# An antibody Fv against a DUF3126 domain-containing protein

A glutamate on a helix near the target's C-terminus stands out in this site, ringed by side chains from both chains of the starting antibody. The rest of the site, on a DUF3126 domain-containing protein, consists of strands bearing hydrophobic and acidic residues and a loop rich in positive charge. All structures and binding effects described here are computed, not measured in a laboratory.

Target sequence: MNTADMKRIETHLKRTFNTGGIVVKPRPKVTDSAEVYVGDEFIGVVFDDEDEDGSFMFEMAILAEDLPAD

Starting antibody: VH: QVQLQESGPGLVKPSETLSVTCTVSGGSISRSMYYWGWIRQPPGKGLEWIGSIDYSEDPNYNPSLKSRVTISVDTSKNQFSLKLSSVTAADTAVYYCARISRRDRGPSGGGGGGEISHWGQGTLVTVSS VL: DIQMTQSPSTLSASVGDSVTITCRASQSISNRLAWYQQKPGKAPKLLIYKASTLHSGVPSRFSGSGSGTEFTLTISSLQPDDFATYYCQQYYSLPLTFGQGTKLEIK

This is the structural model for those sequences.
Amino acid sequence: MNTADMKRIETHLKRTFNTGGIVVKPRPKVTDSAEVYVGDEFIGVVFDDEDEDGSFMFEMAILAEDLPAD
Amino acid sequence: QVQLQESGPGLVKPSETLSVTCTVSGGSISRSMYYWGWIRQPPGKGLEWIGSIDYSEDPNYNPSLKSRVTISVDTSKNQFSLKLSSVTAADTAVYYCARISRRDRGPSGGGGGGEISHWGQGTLVTVSS
Amino acid sequence: DIQMTQSPSTLSASVGDSVTITCRASQSISNRLAWYQQKPGKAPKLLIYKASTLHSGVPSRFSGSGSGTEFTLTISSLQPDDFATYYCQQYYSLPLTFGQGTKLEIK
Repeated sequence: MNTADMKRIETHLKRTFNTGGIVVKPRPKVTDSAEVYVGDEFIGVVFDDEDEDGSFMFEMAILAEDLPAD
Repeated sequence: QVQLQESGPGLVKPSETLSVTCTVSGGSISRSMYYWGWIRQPPGKGLEWIGSIDYSEDPNYNPSLKSRVTISVDTSKNQFSLKLSSVTAADTAVYYCARISRRDRGPSGGGGGGEISHWGQGTLVTVSS
Repeated sequence: DIQMTQSPSTLSASVGDSVTITCRASQSISNRLAWYQQKPGKAPKLLIYKASTLHSGVPSRFSGSGSGTEFTLTISSLQPDDFATYYCQQYYSLPLTFGQGTKLEIK
């Protein structure tokens, strides 16, 4: 995953989620993934897809602490 | 659910290396976006964050301890470990491993921290001759 | 480093009372504040995060408020199980730092 990939992924996510607040930034020491933020909040990681070259998987963190009470 | 358990020697001689291991069950360190951290509490005193590590194996350390601290992950055993070198009596404490919620702020903010959603039971490590 | 200062250091109260514990940050931490309960010989237990959000399973008699530099934990209608030491913790920036603790004792 290179800088151009990160920018294209960021543009895609902004469009898909209909928000300009999404930022994709590199991880230190890791070249096969990048972090995804909305505004001031970390929301997940984008990985190179091991099974399909040039594709990516977005993995969103849904923390137990953030789920509403029943 | 996720459970954390500390293990290691309860007694360490001065100038030697303190070593504690945390075993995680009910969740995966390598696939998790949580931080995995170490907090200590000297007997009768308050809490001090030592450091944390995530799936990328890029640790963050408390600057007060950074020169003496190593945190590492063994994904094959679903464990993470603390090593603290050159210990003195001041390092006597209960050592907790912890799962820390990931509350990194965006590009203009800080990272590597959050609230501590899960704690191990704690293990007392005494530094004594 | 962001210093967290709790007051009071010790608080005596009776079952059924309402009490308030205060936590002050040395600089603004937005709402990035958590509260913990600790009983002797036990690990701390998360009560509240984001200044006011109750952690799952925490009774509704616990509530938190504040933002910026001033934060409060309120426990209404104290139960015997609530007598413990309480810590605030900021997670706005590293290093993570805790208040010195407030011991809530039975009168």

HC and LC mark the antibody's heavy and light chains, and residues without a prefix belong to the target. Numbering runs sequentially along each chain. Each design is compared with its parent, the best design up to that point.

## HC CDR3 and the acidic residues

The first design combines HC Asp104Ser and HC Ser117His. The aspartate lies against Tyr37 and Phe42, near the like charge of Glu35, while the serine hydrogen-bonds to the helix glutamate, Glu65. Is this variant predicted to be a stronger or a weaker candidate for binding? Weaker, the prediction suggests. It finds no reliable placement on the target, so its contacts cannot be read, and the parent stays.

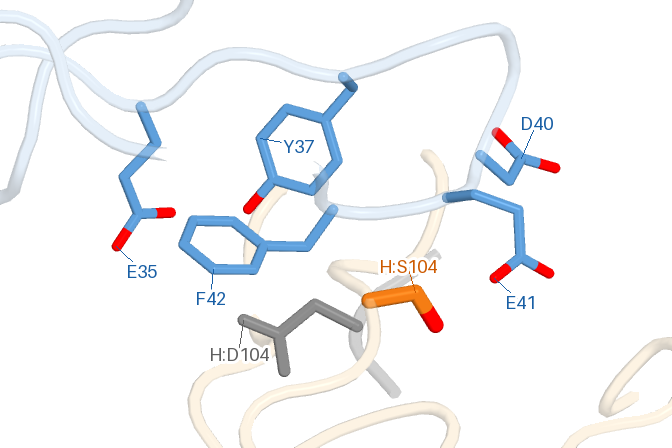
HC Asp104Ser near Glu35, Tyr37 and Phe42, with the old side chain gray, the new one orange and the target's residues blue. The close-ups each come from a single predicted structure, whose polar contacts are dashed; the text goes by what most predictions agree on, which may be fewer bonds.

HC Arg99 forms a salt bridge with Glu65, and HC Ser101 hydrogen-bonds to it. Is the antibody predicted to bind better with HC Arg99Tyr and HC Ser101Leu? No, it is expected to bind worse, and its position is again uncertain. Taking a positive charge and a small polar group away from a carboxylate is a plausible cause.

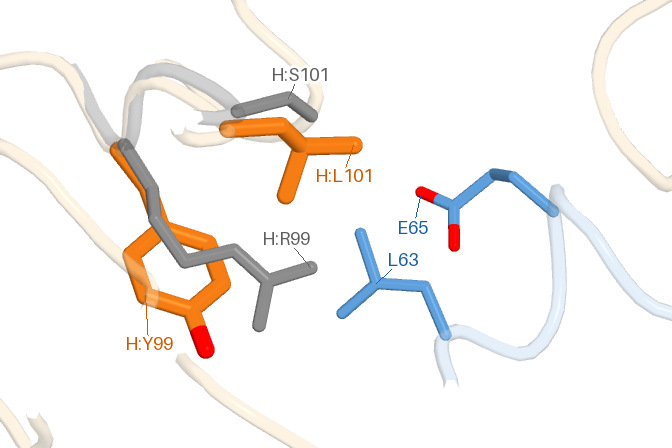
HC Arg99Tyr and HC Ser101Leu near Leu63 and Glu65.

HC Arg102 pairs with Glu35 and rests on Phe42, close to Arg27, while the backbone of HC Gly106 hydrogen-bonds to Asp40. Where does a design with HC Arg102Lys and HC Gly106Ala stand? Behind the parent in the prediction, with no dependable binding geometry. Lysine keeps the charge but lacks arginine's flat guanidinium group, which may matter here, though neither substitution is tested alone.

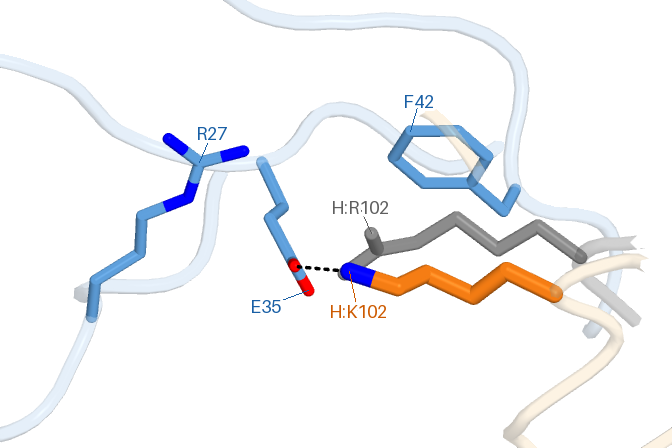
HC Arg102Lys near Arg27, Glu35 and Phe42.

Would HC Asp104Phe with HC Gly106Pro make a stronger or a weaker candidate? Both original residues form backbone hydrogen bonds, to Phe42 and Asp40 respectively. The variant is predicted to be weaker and has no settled placement. Proline has no backbone NH and stiffens a loop, which could disturb this pairing.

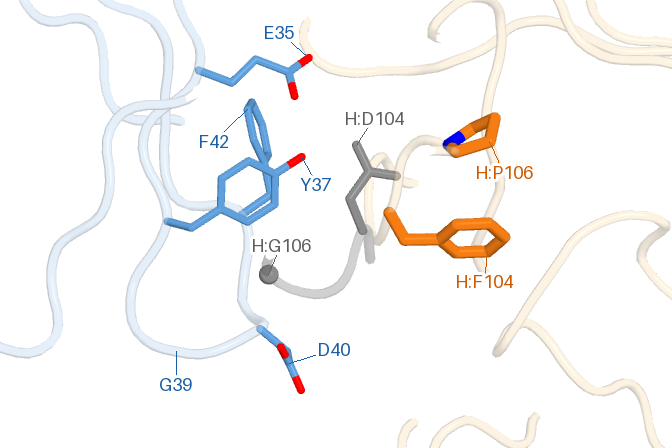
HC Asp104Phe and HC Gly106Pro near Tyr37, Asp40 and Phe42.

## The CDR2 loops and the edges of the site

HC Asp54Ser replaces a salt-bridge partner of Arg27, and HC Ser117Ile replaces a hydrogen-bond partner of Glu65. Is predicted binding better with these two? No, the model expects it to be worse and cannot place the antibody reliably. Giving up polar interactions with both charged residues may be responsible.

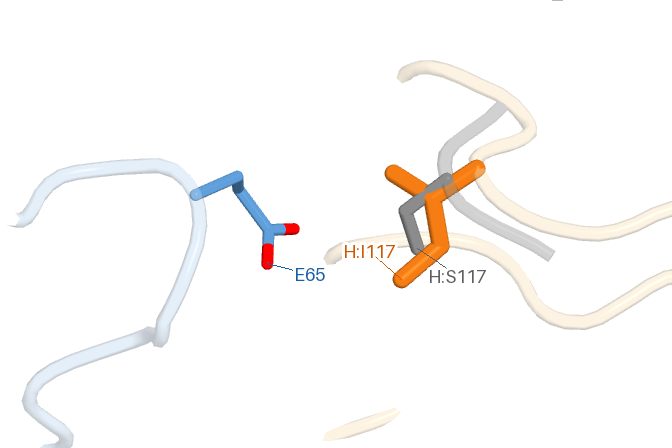
HC Ser117Ile near Glu65.

HC Arg105 leans on Asp40, whereas LC Lys50 has no lasting contact with the target. How does HC Arg105Tyr with LC Lys50His compare with the parent? It falls behind in predicted binding. Less positive charge might suit this acidic area poorly, but the variant's position is too uncertain to tell.

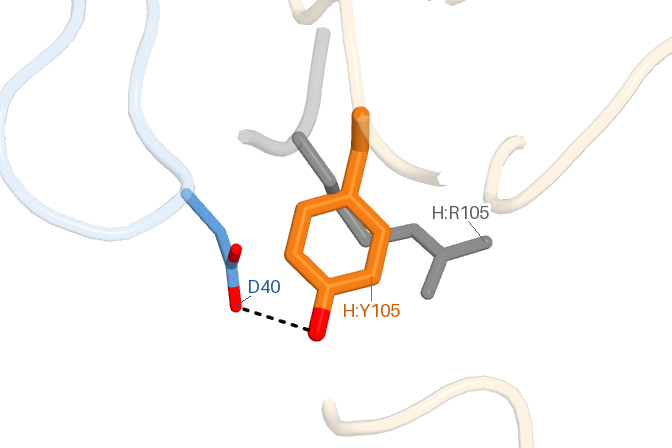
HC Arg105Tyr near Asp40.

The next design carries HC Asp54Ile, HC Tyr55Arg, HC Asp58Asn and HC Arg102Gly. The original residues pair with Arg27, cover Val45 and Phe47, pair with Lys29 and pair with Glu35, in that order. Stronger or weaker? Weaker by prediction, with no trustworthy placement. It removes salt-bridge partners and brings positive charge toward a basic loop, either of which could hurt. The starting antibody remains the parent.

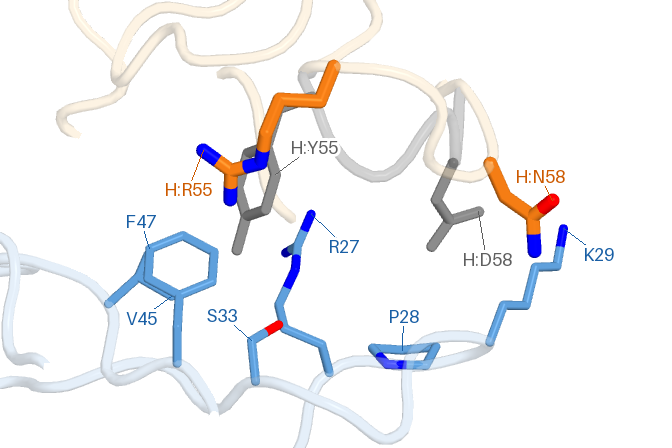
HC Tyr55Arg and HC Asp58Asn, overlaid on the parent's pose, near Arg27, Lys29, Val45 and Phe47.

## HC CDR1 and the strand face

HC Ser32 makes no consistent contact, and LC His55 only grazes Glu65. Is the antibody expected to bind better with HC Ser32Ile and LC His55Ile? Yes, it is predicted to, and this becomes the parent. HC Ile32 settles against Gly44, Val45, Phe47 and Glu59, while LC Ile55 still just brushes Glu65. HC Arg103 gains a salt bridge to Glu65 as HC Tyr34 loses its hydrogen bonds. A branched hydrocarbon covering a largely nonpolar patch is the likeliest benefit, although the substitutions come together.

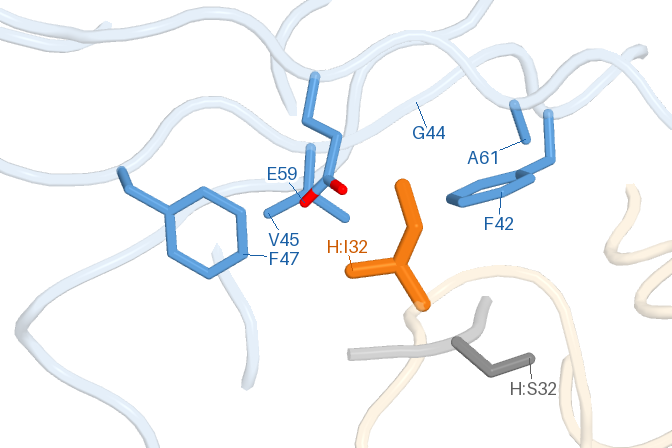
HC Ser32Ile near Gly44, Val45, Phe47 and Glu59.

HC Ile32Ala shortens that side chain, and HC Ser56Thr alters a hydrogen-bond partner of Arg27. Where does this design stand? Behind the parent, as modelled, so it is dropped. The alanine only skims Phe42 and Val45, the threonine touches Val30 in place of bonding to Arg27, and HC Tyr55 leaves Phe47. As with serine, a small residue at HC position 32 seems to leave the patch underfilled.

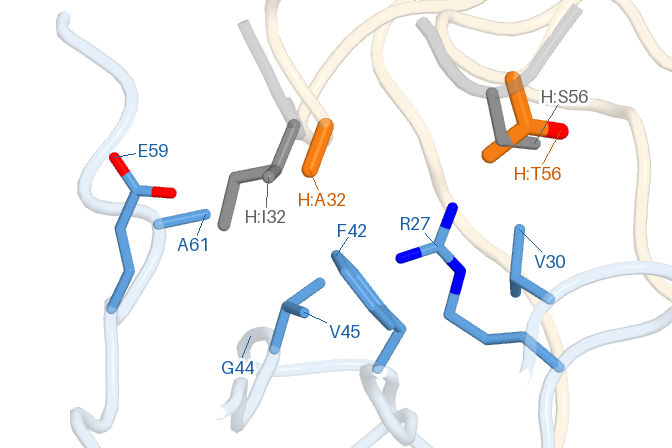
HC Ile32Ala and HC Ser56Thr near Arg27, Val30, Phe42 and Val45.

HC Arg31 forms a salt bridge with Glu59, and HC Glu115 sits near the like charge of Glu65. Would HC Arg31Gly with HC Glu115Gly be stronger or weaker? Much weaker, the prediction says. Neither glycine keeps a contact, the antibody shifts, and HC Ser101 loses its bond to Glu65. The lost salt bridge or added backbone flexibility may outweigh any relief from repulsion.

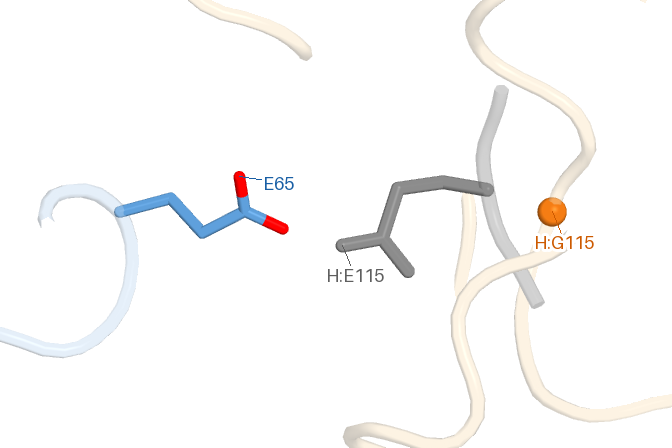
HC Glu115Gly near Glu65.

## Around Tyr37 and the basic loop

In the parent, HC Tyr34 rests on Leu63, HC Asp54 pairs with Arg27, HC Asp104 contacts Tyr37 and Phe42, and HC Arg105 grazes Tyr37 and Asp40. Is modelled binding better with HC Tyr34Phe, HC Asp54Arg, HC Asp104Gly and HC Arg105Tyr? No, it is computed to be worse. HC Phe34 keeps Leu63, but HC Gly104 and HC Tyr105 make only glancing contact. HC Arg54 reaches Glu35 at the price of crowding the positive Arg27. The antibody shifts, drawing HC Ile32 off Gly44, Phe47 and Glu59, which probably contributes.

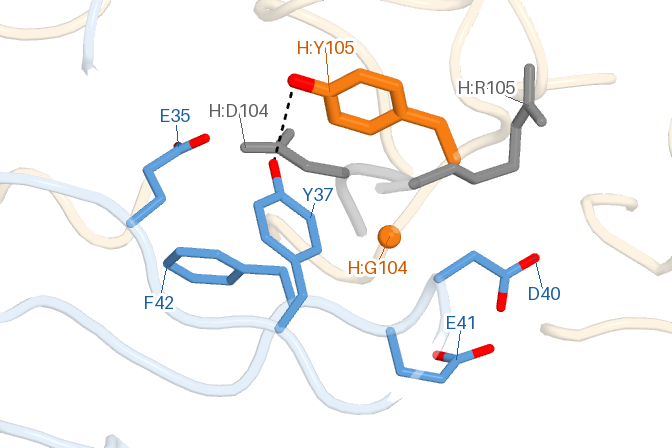
HC Asp104Gly and HC Arg105Tyr near Tyr37, Asp40, Glu41 and Phe42.

Another design combines HC Tyr35Leu, HC Asp104Phe, HC Arg105Tyr and HC Ser108Asp. HC Tyr35 is clear of the target, HC Ser108 hydrogen-bonds to Asp40, and the other two sit as just described. Where does it stand? Ahead in predicted binding, and it becomes the parent.

HC Tyr105 now lies along Lys25, Pro26 and Tyr37 and hydrogen-bonds to the Pro26 backbone. The backbones of HC Phe104 and HC Tyr105 bond to Tyr37, and HC Arg103 takes over the backbone pairing with Phe42. HC Asp108 brushes Pro28 and Lys29, and HC Leu35 makes no contact. HC Asp104Phe and HC Arg105Tyr each appeared in weaker designs, so the gain may depend on the loop rearranging as a whole.

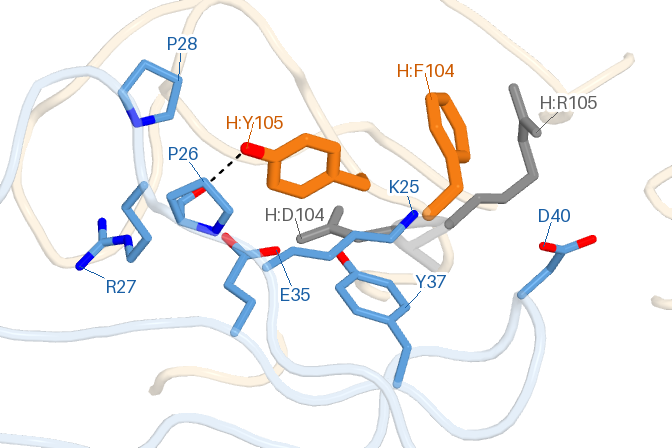
HC Asp104Phe and HC Arg105Tyr, with the parent overlaid on the variant's pose, near Lys25, Pro26, Glu35 and Tyr37.

HC Tyr55 now hydrogen-bonds to Arg27 and lies against both it and Phe47, while HC Gly109 grazes Pro28. Would HC Tyr55Lys with HC Gly109Glu be a stronger or a weaker candidate? Far weaker, according to the model. The lysine holds no contact, and the glutamate only skims Pro28. HC Ile32 loses Phe47, and HC Asp58 loses its salt bridge to Lys29. As with the earlier arginine, positive charge at HC position 55 probably conflicts with Arg27.

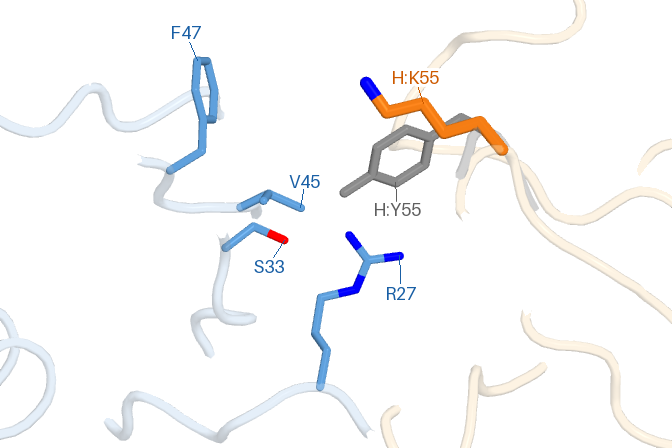
HC Tyr55Lys near Arg27, Val45 and Phe47.

Is the antibody predicted to bind better with HC Ser101Arg, HC Tyr105Arg, LC Arg32Tyr and LC Ile55His? HC Ser101 and LC Ile55 lightly touch Glu65, HC Tyr105 spans Lys25, Pro26 and Tyr37, and LC Arg32 holds Asp40 and Glu41. No, computed binding is far worse, and the parent is kept. HC Arg101 forms salt bridges with Glu65 and Asp66, and HC Arg105 with Glu35, but neither new LC residue engages the target. HC Arg103 also loses Asp66, and HC Ile32 loses Phe47. The new ion pairs apparently cannot make up for these losses, of which the LC Arg32 contacts are a leading suspect.

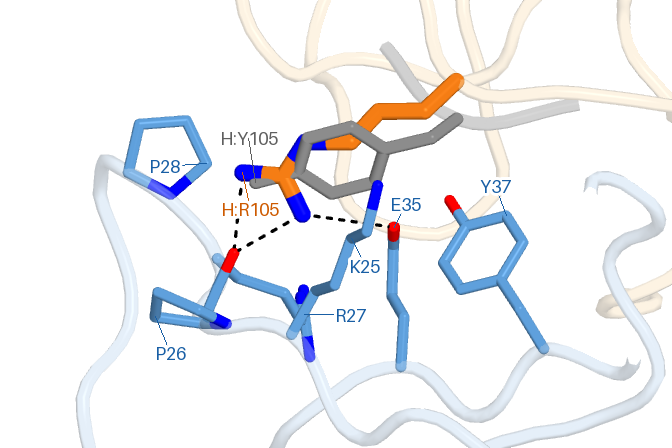
HC Tyr105Arg near Lys25, Pro26, Glu35 and Tyr37.

## Charges near Glu65 and Arg27

HC Gly106 now just touches Pro28, and HC Glu115 remains near Glu65. Where does HC Gly106Ala with HC Glu115Asp stand? Ahead in the prediction, so both are carried forward. The contacts do not explain this: the alanine makes none, the aspartate is still near Glu65, and HC Tyr105 loses its packing against Pro26. HC Gly106Ala was also in a weaker design, made when that glycine bonded to Asp40, so context may matter.

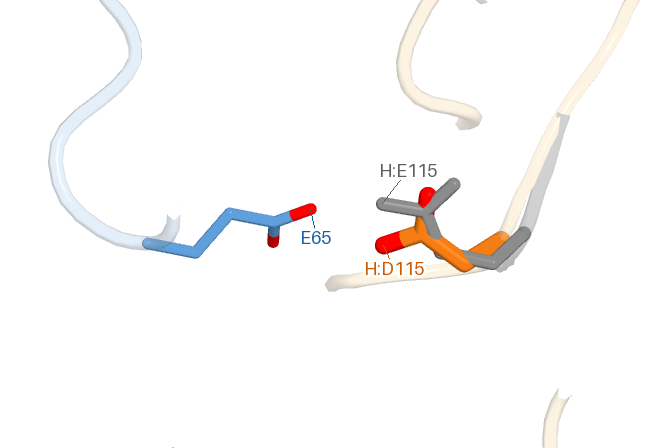
HC Glu115Asp near Glu65.

HC Tyr55Glu replaces the ring against Arg27 and Phe47, and HC Tyr105Arg replaces the one against Lys25, Glu35 and Tyr37. Is this a stronger or a weaker candidate? Stronger, as computed, and it becomes the parent. HC Glu55 forms a salt bridge with Arg27. HC Arg105 pairs with Glu35 while keeping Lys25, Tyr37 and the bond to the Pro26 backbone. Matching charges probably outweigh the lost bonds from HC Ser56 to Arg27 and HC Asp58 to Lys29. This also suggests that the earlier design with HC Tyr105Arg suffered from its other substitutions.

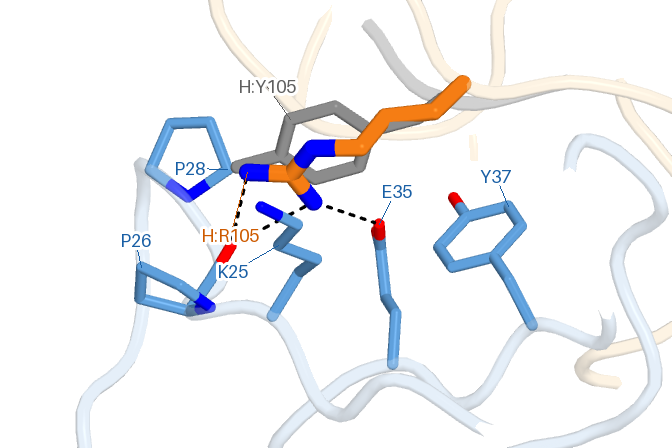
HC Tyr105Arg near Lys25, Pro26, Glu35 and Tyr37.

HC Pro59 grazes Lys29, and HC Gly109 grazes Pro28. Is predicted binding better with HC Pro59Glu and HC Gly109Phe? No, it is expected to be worse. The glutamate finds no partner, and the phenylalanine only brushes Pro28. HC Asp58 slips off Lys29, and HC Gly110 loses its backbone bond to Glu35. The proline and glycine may help shape their loops.

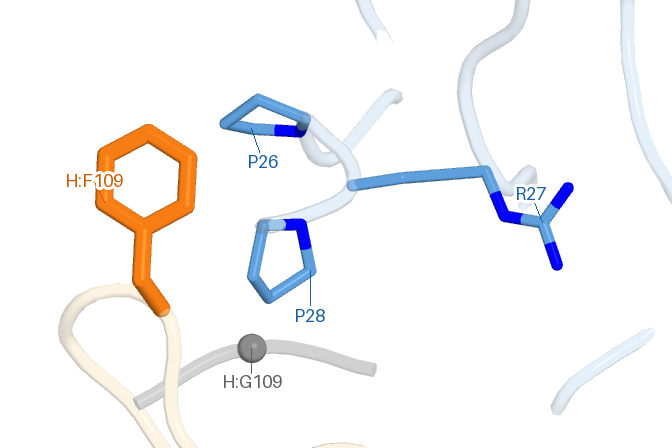
HC Gly109Phe near Pro26, Arg27 and Pro28.

## What the target wants from a binder

The best design overall is the one that introduces HC Glu55. It also carries HC Ser32Ile, HC Tyr35Leu, HC Asp104Phe, HC Gly106Ala, HC Ser108Asp, HC Glu115Asp and LC His55Ile, with arginine restored at HC position 105. It is predicted to bind far better than the starting antibody, through a confidently modelled interface.

Final antibody: VH: QVQLQESGPGLVKPSETLSVTCTVSGGSISRIMYLWGWIRQPPGKGLEWIGSIDESEDPNYNPSLKSRVTISVDTSKNQFSLKLSSVTAADTAVYYCARISRRFRAPDGGGGGGDISHWGQGTLVTVSS VL: DIQMTQSPSTLSASVGDSVTITCRASQSISNRLAWYQQKPGKAPKLLIYKASTLISGVPSRFSGSGSGTEFTLTISSLQPDDFATYYCQQYYSLPLTFGQGTKLEIK

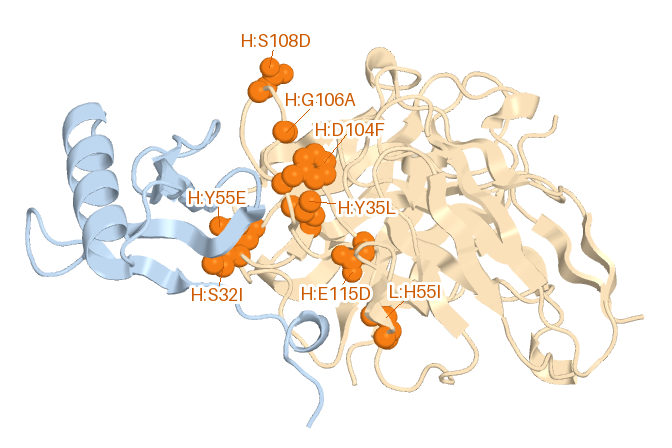
The whole final complex, with the target pale blue, the antibody pale orange and the side chains that differ from the start as orange spheres.

The predictions favor a branched hydrophobic side chain at HC position 32, over Gly44, Val45 and Phe47, with HC Met33 and HC Tyr34 against Leu63. They favor acidic residues at HC positions 54 and 55, facing Arg27. The target's acids are best met by arginines: HC Arg102 and HC Arg105 at Glu35, HC Arg103 at Glu65 and Asp66, and LC Arg32 at Glu41 and the Asp40 backbone. HC Ser101 and LC Tyr49 add hydrogen bonds at the helix.

The predictions argue against positive charge at HC positions 54 and 55, a small residue at HC position 32, large side chains at HC position 109, and removing established partners of Glu41, Glu59 or Glu65. Since every design changes several residues at once, these preferences are inferences from combinations, especially in HC CDR3, where the same substitution appears in both stronger and weaker predicted binders.